# Editing a nanobody against a Caulobacter AraC/XylS-type protein

Tryptophan, set in a helix, offers the bulkiest side chain at a site otherwise rich in acidic residues, arginines, leucines and alanines. The site belongs to an HTH araC/xylS-type domain-containing protein from Caulobacter, and the binder is a nanobody.

Target sequence: MRDRGWSGRLWLGRDWWGFEGASGDSRTHGHLCAQVVAGLNGPVRVETEQGLVEAAVIAIAPGVRHRLLASESLRAVYPRPLGRLARRWNVGGWATPVAAAPTEWTTVLTSERLDEALDAEAALGEAETIDPRLRTVLDALDGDLDLAELAGRVGLSPARLRALALAELAAPLSHWRLWLRLETAMLSVRAGESLAAAAAEAGFVDQSHLNRAMRRFFGVTPLTALQLMGER

Starting nanobody: EVQLVESGGGLVQPGGSLRLSCAASDYDIEFKRTGWYRQAPGKGREFVAAIKYEGKTFYADSVKGRFTISRDNSKNTVYLQMNSLRAEDTAVYYCAAYASGRFGEFYWGQGTQVTVSS

The two are predicted to dock like this:
Amino acid sequence: MRDRGWSGRLWLGRDWWGFEGASGDSRTHGHLCAQVVAGLNGPVRVETEQGLVEAAVIAIAPGVRHRLLASESLRAVYPRPLGRLARRWNVGGWATPVAAAPTEWTTVLTSERLDEALDAEAALGEAETIDPRLRTVLDALDGDLDLAELAGRVGLSPARLRALALAELAAPLSHWRLWLRLETAMLSVRAGESLAAAAAEAGFVDQSHLNRAMRRFFGVTPLTALQLMGER
Amino acid sequence: EVQLVESGGGLVQPGGSLRLSCAASDYDIEFKRTGWYRQAPGKGREFVAAIKYEGKTFYADSVKGRFTISRDNSKNTVYLQMNSLRAEDTAVYYCAAYASGRFGEFYWGQGTQVTVSS
């Protein structure tokens, strides 16, 4: 299955992924990454179980089921979990799962150069401050090591590692593994690897698994993301 | 600033061997993935081989069985042993790496020329 109606540019920032362009009608789904969506040519519309939200900028909390209605011109921003932008925007503390975003975010999202505006906004956020052992685990998490092997690398039991991750990462290690594997796969595709090779290298069982993970996290497939990034 | 430096390229006859090296200038930076890519004149960049943080290796189909990627952590250096070289292996070879702890950062070396010719 392919993404219908998506076209534009997708790029990776240090603390975010960004999309600008036309979006297709997404089906009702939840994804693991928070999403902030701005309409460039009118409001964006998001259906939820509680009804329709329509605004210039909408913030969607991680994991919340929703349907982004098609738009001819929008921007979508996916803050890196625990990154500077996510901290700046207090992603874990949003009171309403889907809501109009603060008015001042409209200025950021409608900036002529979105990437520079997002980097500047992220610079106002605090740096990630997690236990160095968790940082080591996160650096290896996109590989094939299981929890016991990861814990052993940092001198912890599996139970202690799980507890430490719960306390500091705001999301399960499985969510972080998925994010990091997706990052590795997409950067590898941009560097010249085939989707199949990038999937295998990143630890996906096949390209279909990569496609499902990409949709689960961002709502788009790797082929669509590759087309959108392939400008450079 | 992280720099990747390739070496070991050169002119070799078909069937010959070369060993490429890729060294990081800043040994305090640990890479979670390092790989080799190549680009022949007039063609796009092509994946060759990669080695991940835990040591697992990956190869393009065109080089499997002939090329071996390895890493020496004590020297912070990644190697590409190229055997049974063919004319189609002629290209500029680049190493590239993902830095640990740096989201989305992928560093490239300057490249080293490999020419396979009689």

Every structure and outcome here is computed, and none is measured. Numbering runs sequentially along each chain, not by an antibody scheme.

In the starting model, binder R33 and K56 pair with acidic target residues, the framework covers target A191, and CDR3 reaches target R14 and E183. Each mutant is built on and compared with the reference, the best design so far.

## 1. K32F

K32F, in CDR1, makes the nanobody more likely to bind, by the model. The lysine only grazes target D139, D142, L180 and T184, and the phenylalanine merely brushes D139. The benefit may be indirect: the pose shifts, bringing binder F31 against target T136 and binder Y53 against target L145 and R153. This mutant becomes the reference.

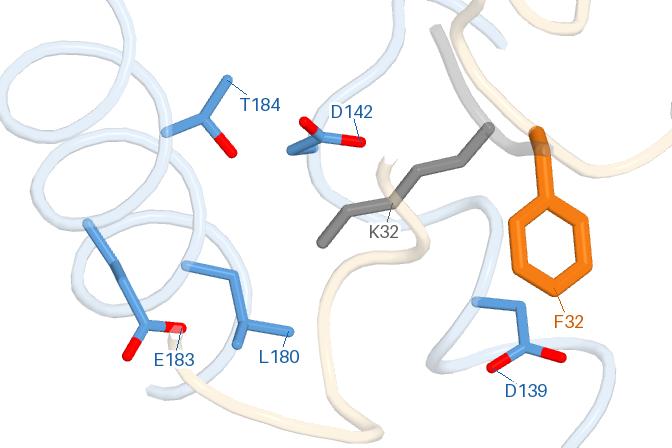
K32F near target D139, D142 and L180, with the old side chain gray, the new one orange and target residues blue. Only one of the repeated predictions is pictured each time, with dashes for its possible hydrogen bonds; the discussion ignores those that don't recur across predictions.

## 2. F31W + R102G

With F31W + R102G, binding is predicted to be less likely. In CDR1, tryptophan keeps the contact with target T136 and adds A140 and R153, while binder Y53 stops packing against R153. In CDR3, glycine retains a backbone hydrogen bond to target R80 but gives up the arginine's packing and its salt bridge to target D139. Either edit could be responsible, and neither is kept.

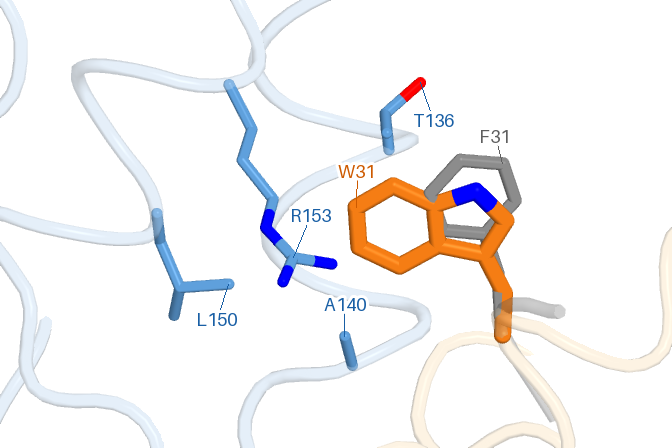
F31W beside target T136, A140 and R153.

## 3. F58Y + F106R

The model finds F58Y + F106R far less likely to bind. In the reference, CDR2's F58 rests on target E201 and CDR3's F106 covers target L187, S188 and A191. Arginine may suit that largely nonpolar patch poorly, but the mutant has no reliable pose to check this against.

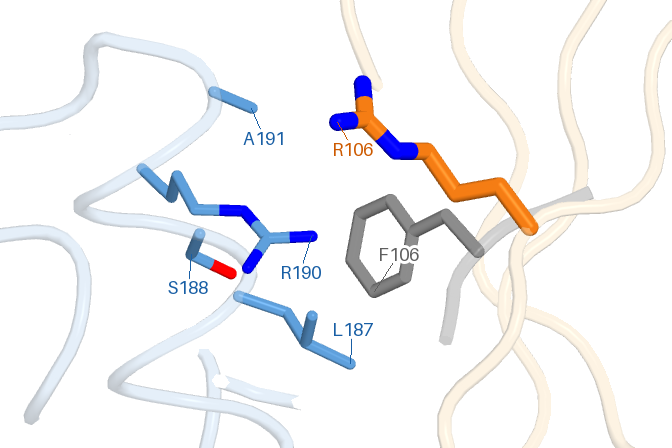
F106R at target L187, S188 and A191.

## 4. F58L + Y107Q

F58L + Y107Q sharply lowers the modelled likelihood of binding. Leucine removes the ring lying against target E201, and glutamine replaces a CDR3 tyrosine that just reaches target R14. The nanobody cannot be placed with confidence. Both mutants that alter F58 fare badly, which suggests that it matters, though each carries a second edit.

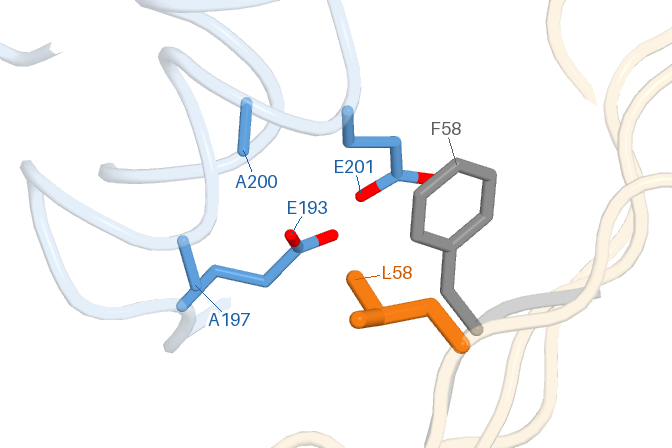
F58L near target E193, A200 and E201.

## 5. R102L + F103M

The CDR3 pair R102L + F103M is much less likely to bind, by the model. Leucine loses the arginine's contact with target R135 and salt bridge to D139. Methionine still lies against target R14, but the backbone hydrogen bond from position 103 to target R80 disappears. Both losses may contribute, and the reference stands.

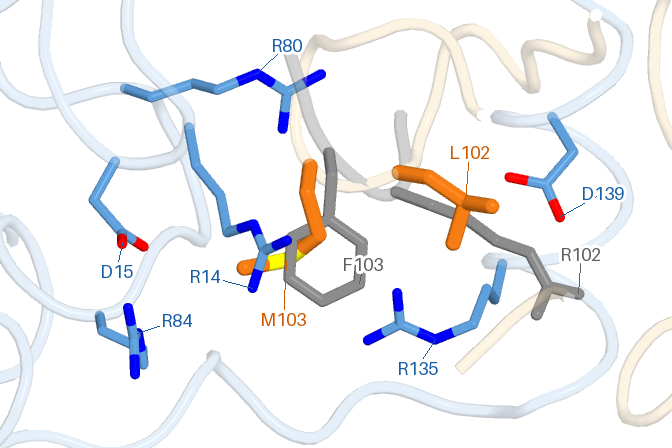
R102L + F103M among target R14, R80, R135 and D139.

## 6. Y53D + S100I

Predicted binding becomes far less likely with Y53D + S100I. In the reference, CDR2's Y53 touches target A140, L145 and R153, while CDR3's S100 hydrogen-bonds to target D142 and the backbone of L138 and D139. Isoleucine is bulkier and has no hydroxyl, so it plausibly disrupts that polar fit. No dependable pose emerges.

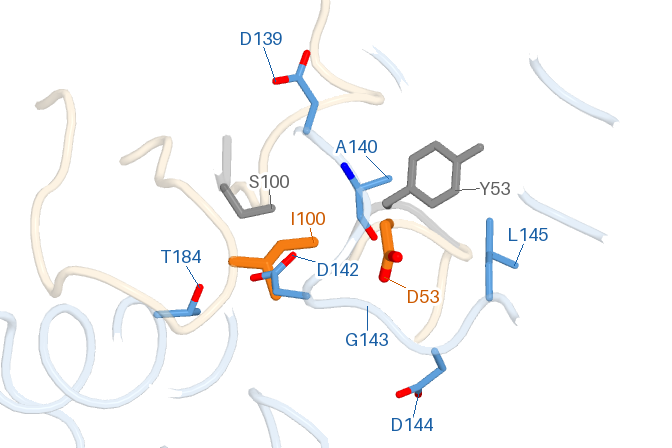
Y53D + S100I laid onto the reference pose, near target D139, D142 and D144.

## 7. Y98R

Y98R, in CDR3, leaves this reference less likely to bind in the model. Tyrosine hydrogen-bonds to target E183 and leans on T184 and L187. Arginine forms a salt bridge with E183, hydrogen-bonds to T184 and still touches L187. That looks favorable locally, so the cost may lie elsewhere: binder R102 and E105 lose their packing against target R135 and R14, respectively.

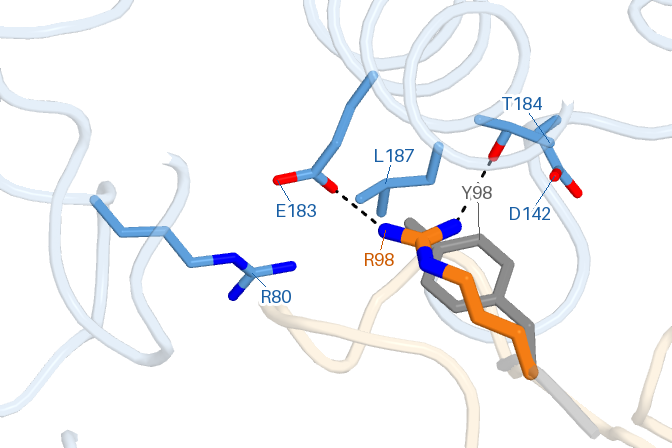
Y98R facing target E183, T184 and L187.

## 8. Y53D

On its own, Y53D makes modelled binding less likely. Aspartate gives up target A140 and R153, keeps L145, touches G143 and hydrogen-bonds to the D144 backbone. Its charge now sits near that of target D144, probably at a cost. The decline is milder than in mutant 6, implying that S100I adds harm there. The reference still carries only K32F.

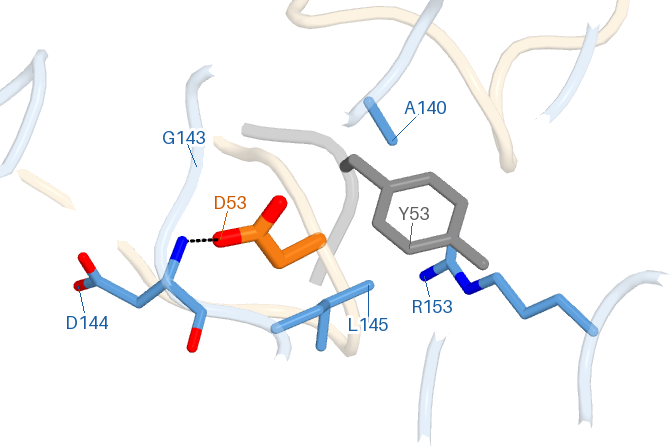
Y53D among target A140, D144, L145 and R153.

## 9. Y53N + G101Y

By the model, Y53N + G101Y is far less likely to bind. Asparagine trades the tyrosine's contacts for a hydrogen bond to the target A140 backbone. The new CDR3 tyrosine spreads across target L82, I130, R135, L138 and D139, but its neighbor S100 loses contacts with target D139 and D142. The added packing apparently fails to offset these losses.

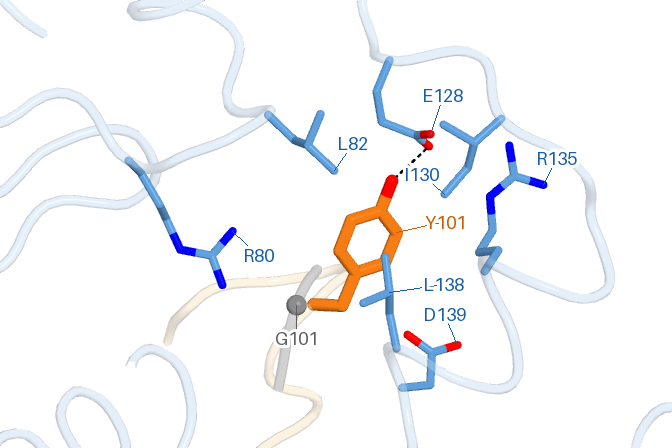
G101Y near target L82, I130, R135 and D139.

## 10. F32K + Y53T

F32K + Y53T raises the predicted likelihood of binding. Where phenylalanine skims target D139, the restored lysine now makes a salt bridge. Threonine keeps only target A140, releasing L145 and R153. Binder R33 gains a hydrogen bond to target S188, and binder S100 exchanges bonds to the target backbone for one to D139 itself.

This becomes the reference. It differs from the start only by Y53T, so the smaller side chain may be what lets K32 reach its partner.

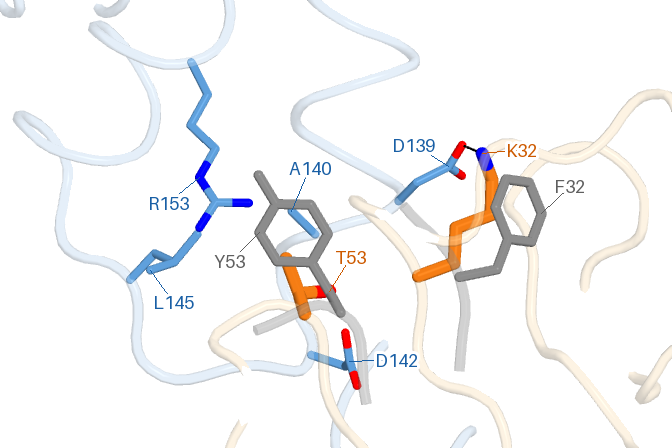
F32K + Y53T beside target D139, A140, L145 and R153.

## 11. Y98R

Made on the new reference, Y98R is more likely to bind, by the model. Arginine again turns a hydrogen bond with target E183 into a salt bridge, bonds to T184 and stays against L187. This time no contact is lost elsewhere, and the binder G101 backbone gains a hydrogen bond to target D139. The contrast with mutant 7 shows that the edit's value depends on the background at binder positions 32 and 53. Y98R is carried forward.

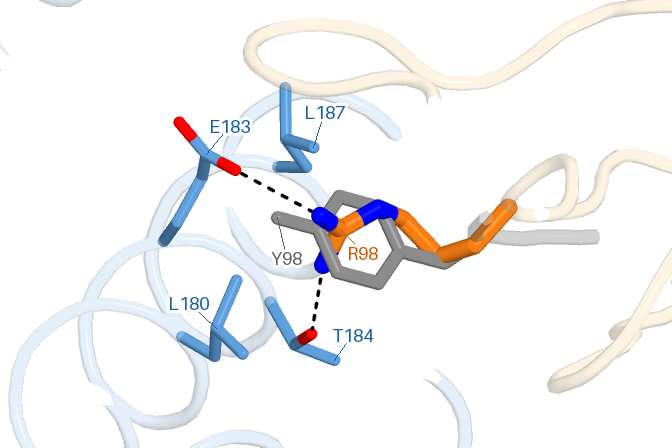
Y98R beside target L180, E183, T184 and L187.

## 12. E54K

The CDR2 charge reversal E54K makes binding much less likely in the model. Lysine removes the like-charge pairing with target D144, keeps L145 and forms a salt bridge with E149, while binder D28 pairs with target R153. However, binder K56 loses its salt bridge to target D144, and binder R33 its bond to target S188. The established contacts seem to be worth more than the new ones.

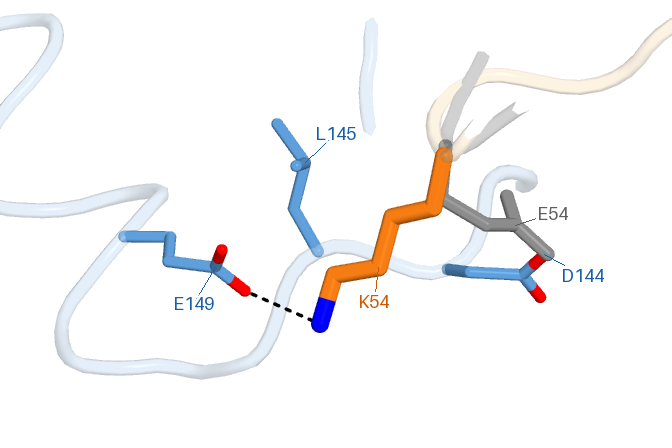
E54K near target D144, L145 and E149, with the old binder laid onto the new pose.

## 13. T53N

With T53N, the computed chance of binding falls steeply. Threonine sits against target A140, whereas asparagine finds no lasting partner. Binder K32 gains a salt bridge to target D142, but binder R33, E54 and F103 lose contacts with target S188, L145 and W176, respectively. Threonine's methyl group probably suits the alanine better than a polar amide does.

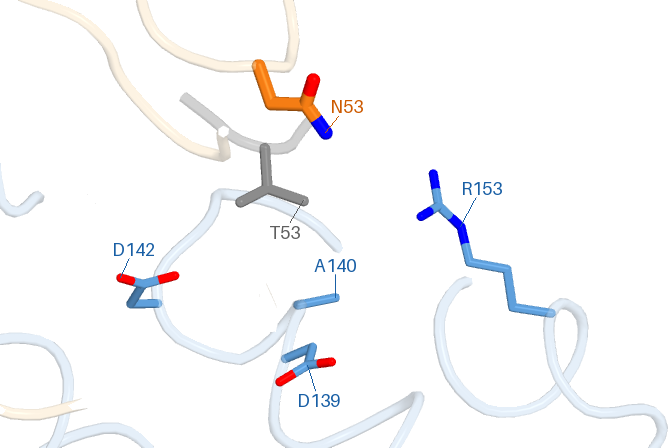
T53N near target D139, A140 and D142.

## 14. E54K + R102I

The model rates E54K + R102I less likely to bind. Lysine again pairs with target E149, and the same bonds from binder K56 and R33 are lost. The pose shifts, and isoleucine, replacing an arginine close to the like-charged target R14, settles against target L82 and R135. The drop is smaller than with E54K alone, so R102I appears to compensate in part. Neither edit is kept.

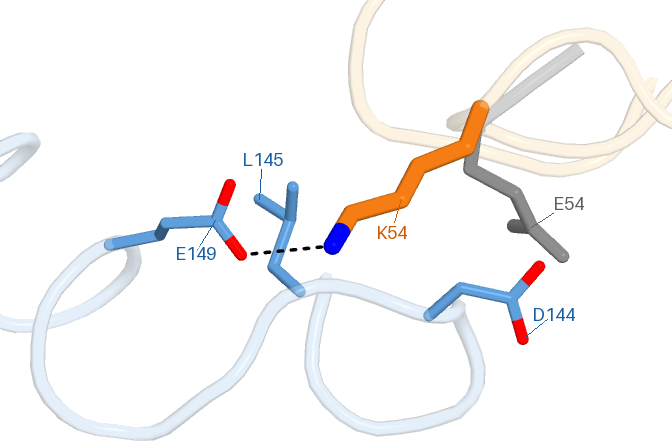
E54K beside target D144, L145 and E149, with the old binder laid onto the new pose.

## 15. R98W

R98W is predicted to be far less likely to bind. Tryptophan lies against target T184 and L187 but loses the E183 salt bridge and T184 hydrogen bond. Binder R33 also lets go of target S188, and framework R45 of target A191. In this background, aromatic bulk seems a poor substitute for arginine's polar contacts.

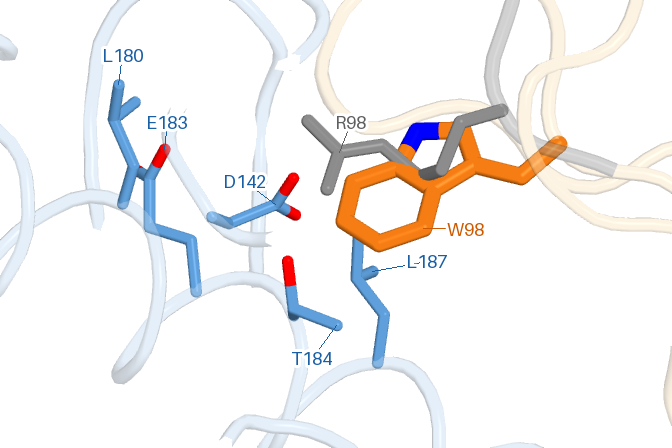
R98W facing target E183, T184 and L187.

## 16. T53D + R102I

For T53D + R102I, modelled binding is much less likely. The edits remove the threonine resting on target A140 and the arginine near target R14, and no trustworthy pose results. Repulsion from target D144, as suspected in mutant 8, is possible, but there are no contacts to confirm it.

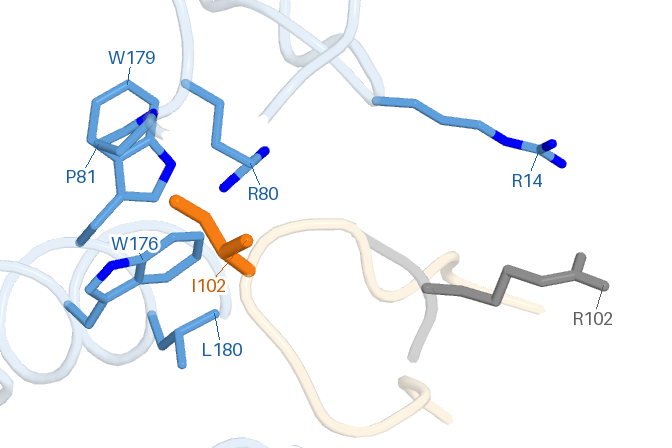
R102I laid onto the reference pose, near target R14, R80 and W176.

## The final design

The best design is mutant 11, which differs from the start by Y53T + Y98R. By the model it is far more likely to bind than the starting nanobody, and its interface is predicted with confidence.

Final sequence: EVQLVESGGGLVQPGGSLRLSCAASDYDIEFKRTGWYRQAPGKGREFVAAIKTEGKTFYADSVKGRFTISRDNSKNTVYLQMNSLRAEDTAVYYCAARASGRFGEFYWGQGTQVTVSS

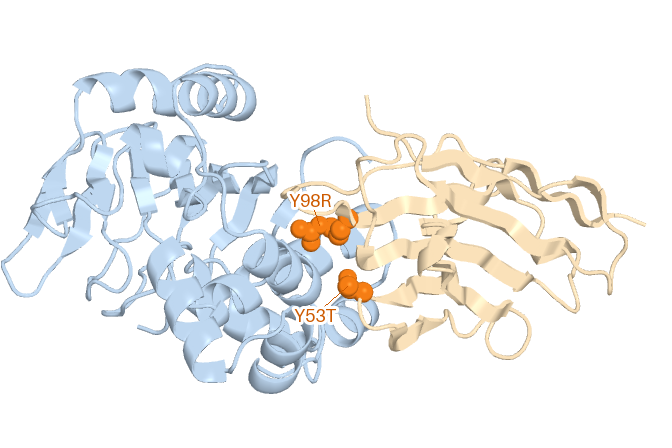
The final complex, with the target pale blue, the binder pale orange and the side chains changed by Y53T + Y98R as orange spheres.

## What this target wants

The predictions favor basic side chains facing the target's acids: binder R33 at E193 and E201, K52 and K56 at D144, and R98 at E183. At binder position 53 they favor a compact threonine against target A140 over tyrosine, asparagine or aspartate. R98 helps alongside K32 and T53, but not alongside F32 and Y53.

Aromatic residues supply much of the packing: binder F58 on target E201, F103 on target W176 and L180, and Y37, F106 and W108 around target A191. A small hydroxyl side chain appears to suit binder position 100, beside target D139. Support for F58, S100, F103 and F106 comes only from paired edits, while R33, K52, K56 and the framework are never varied.

The predictions argue against aspartate at 53, tryptophan at 98 and lysine at 54. Even on this acidic surface, an added positive charge can lower the modelled likelihood of binding, apparently by displacing contacts already in place.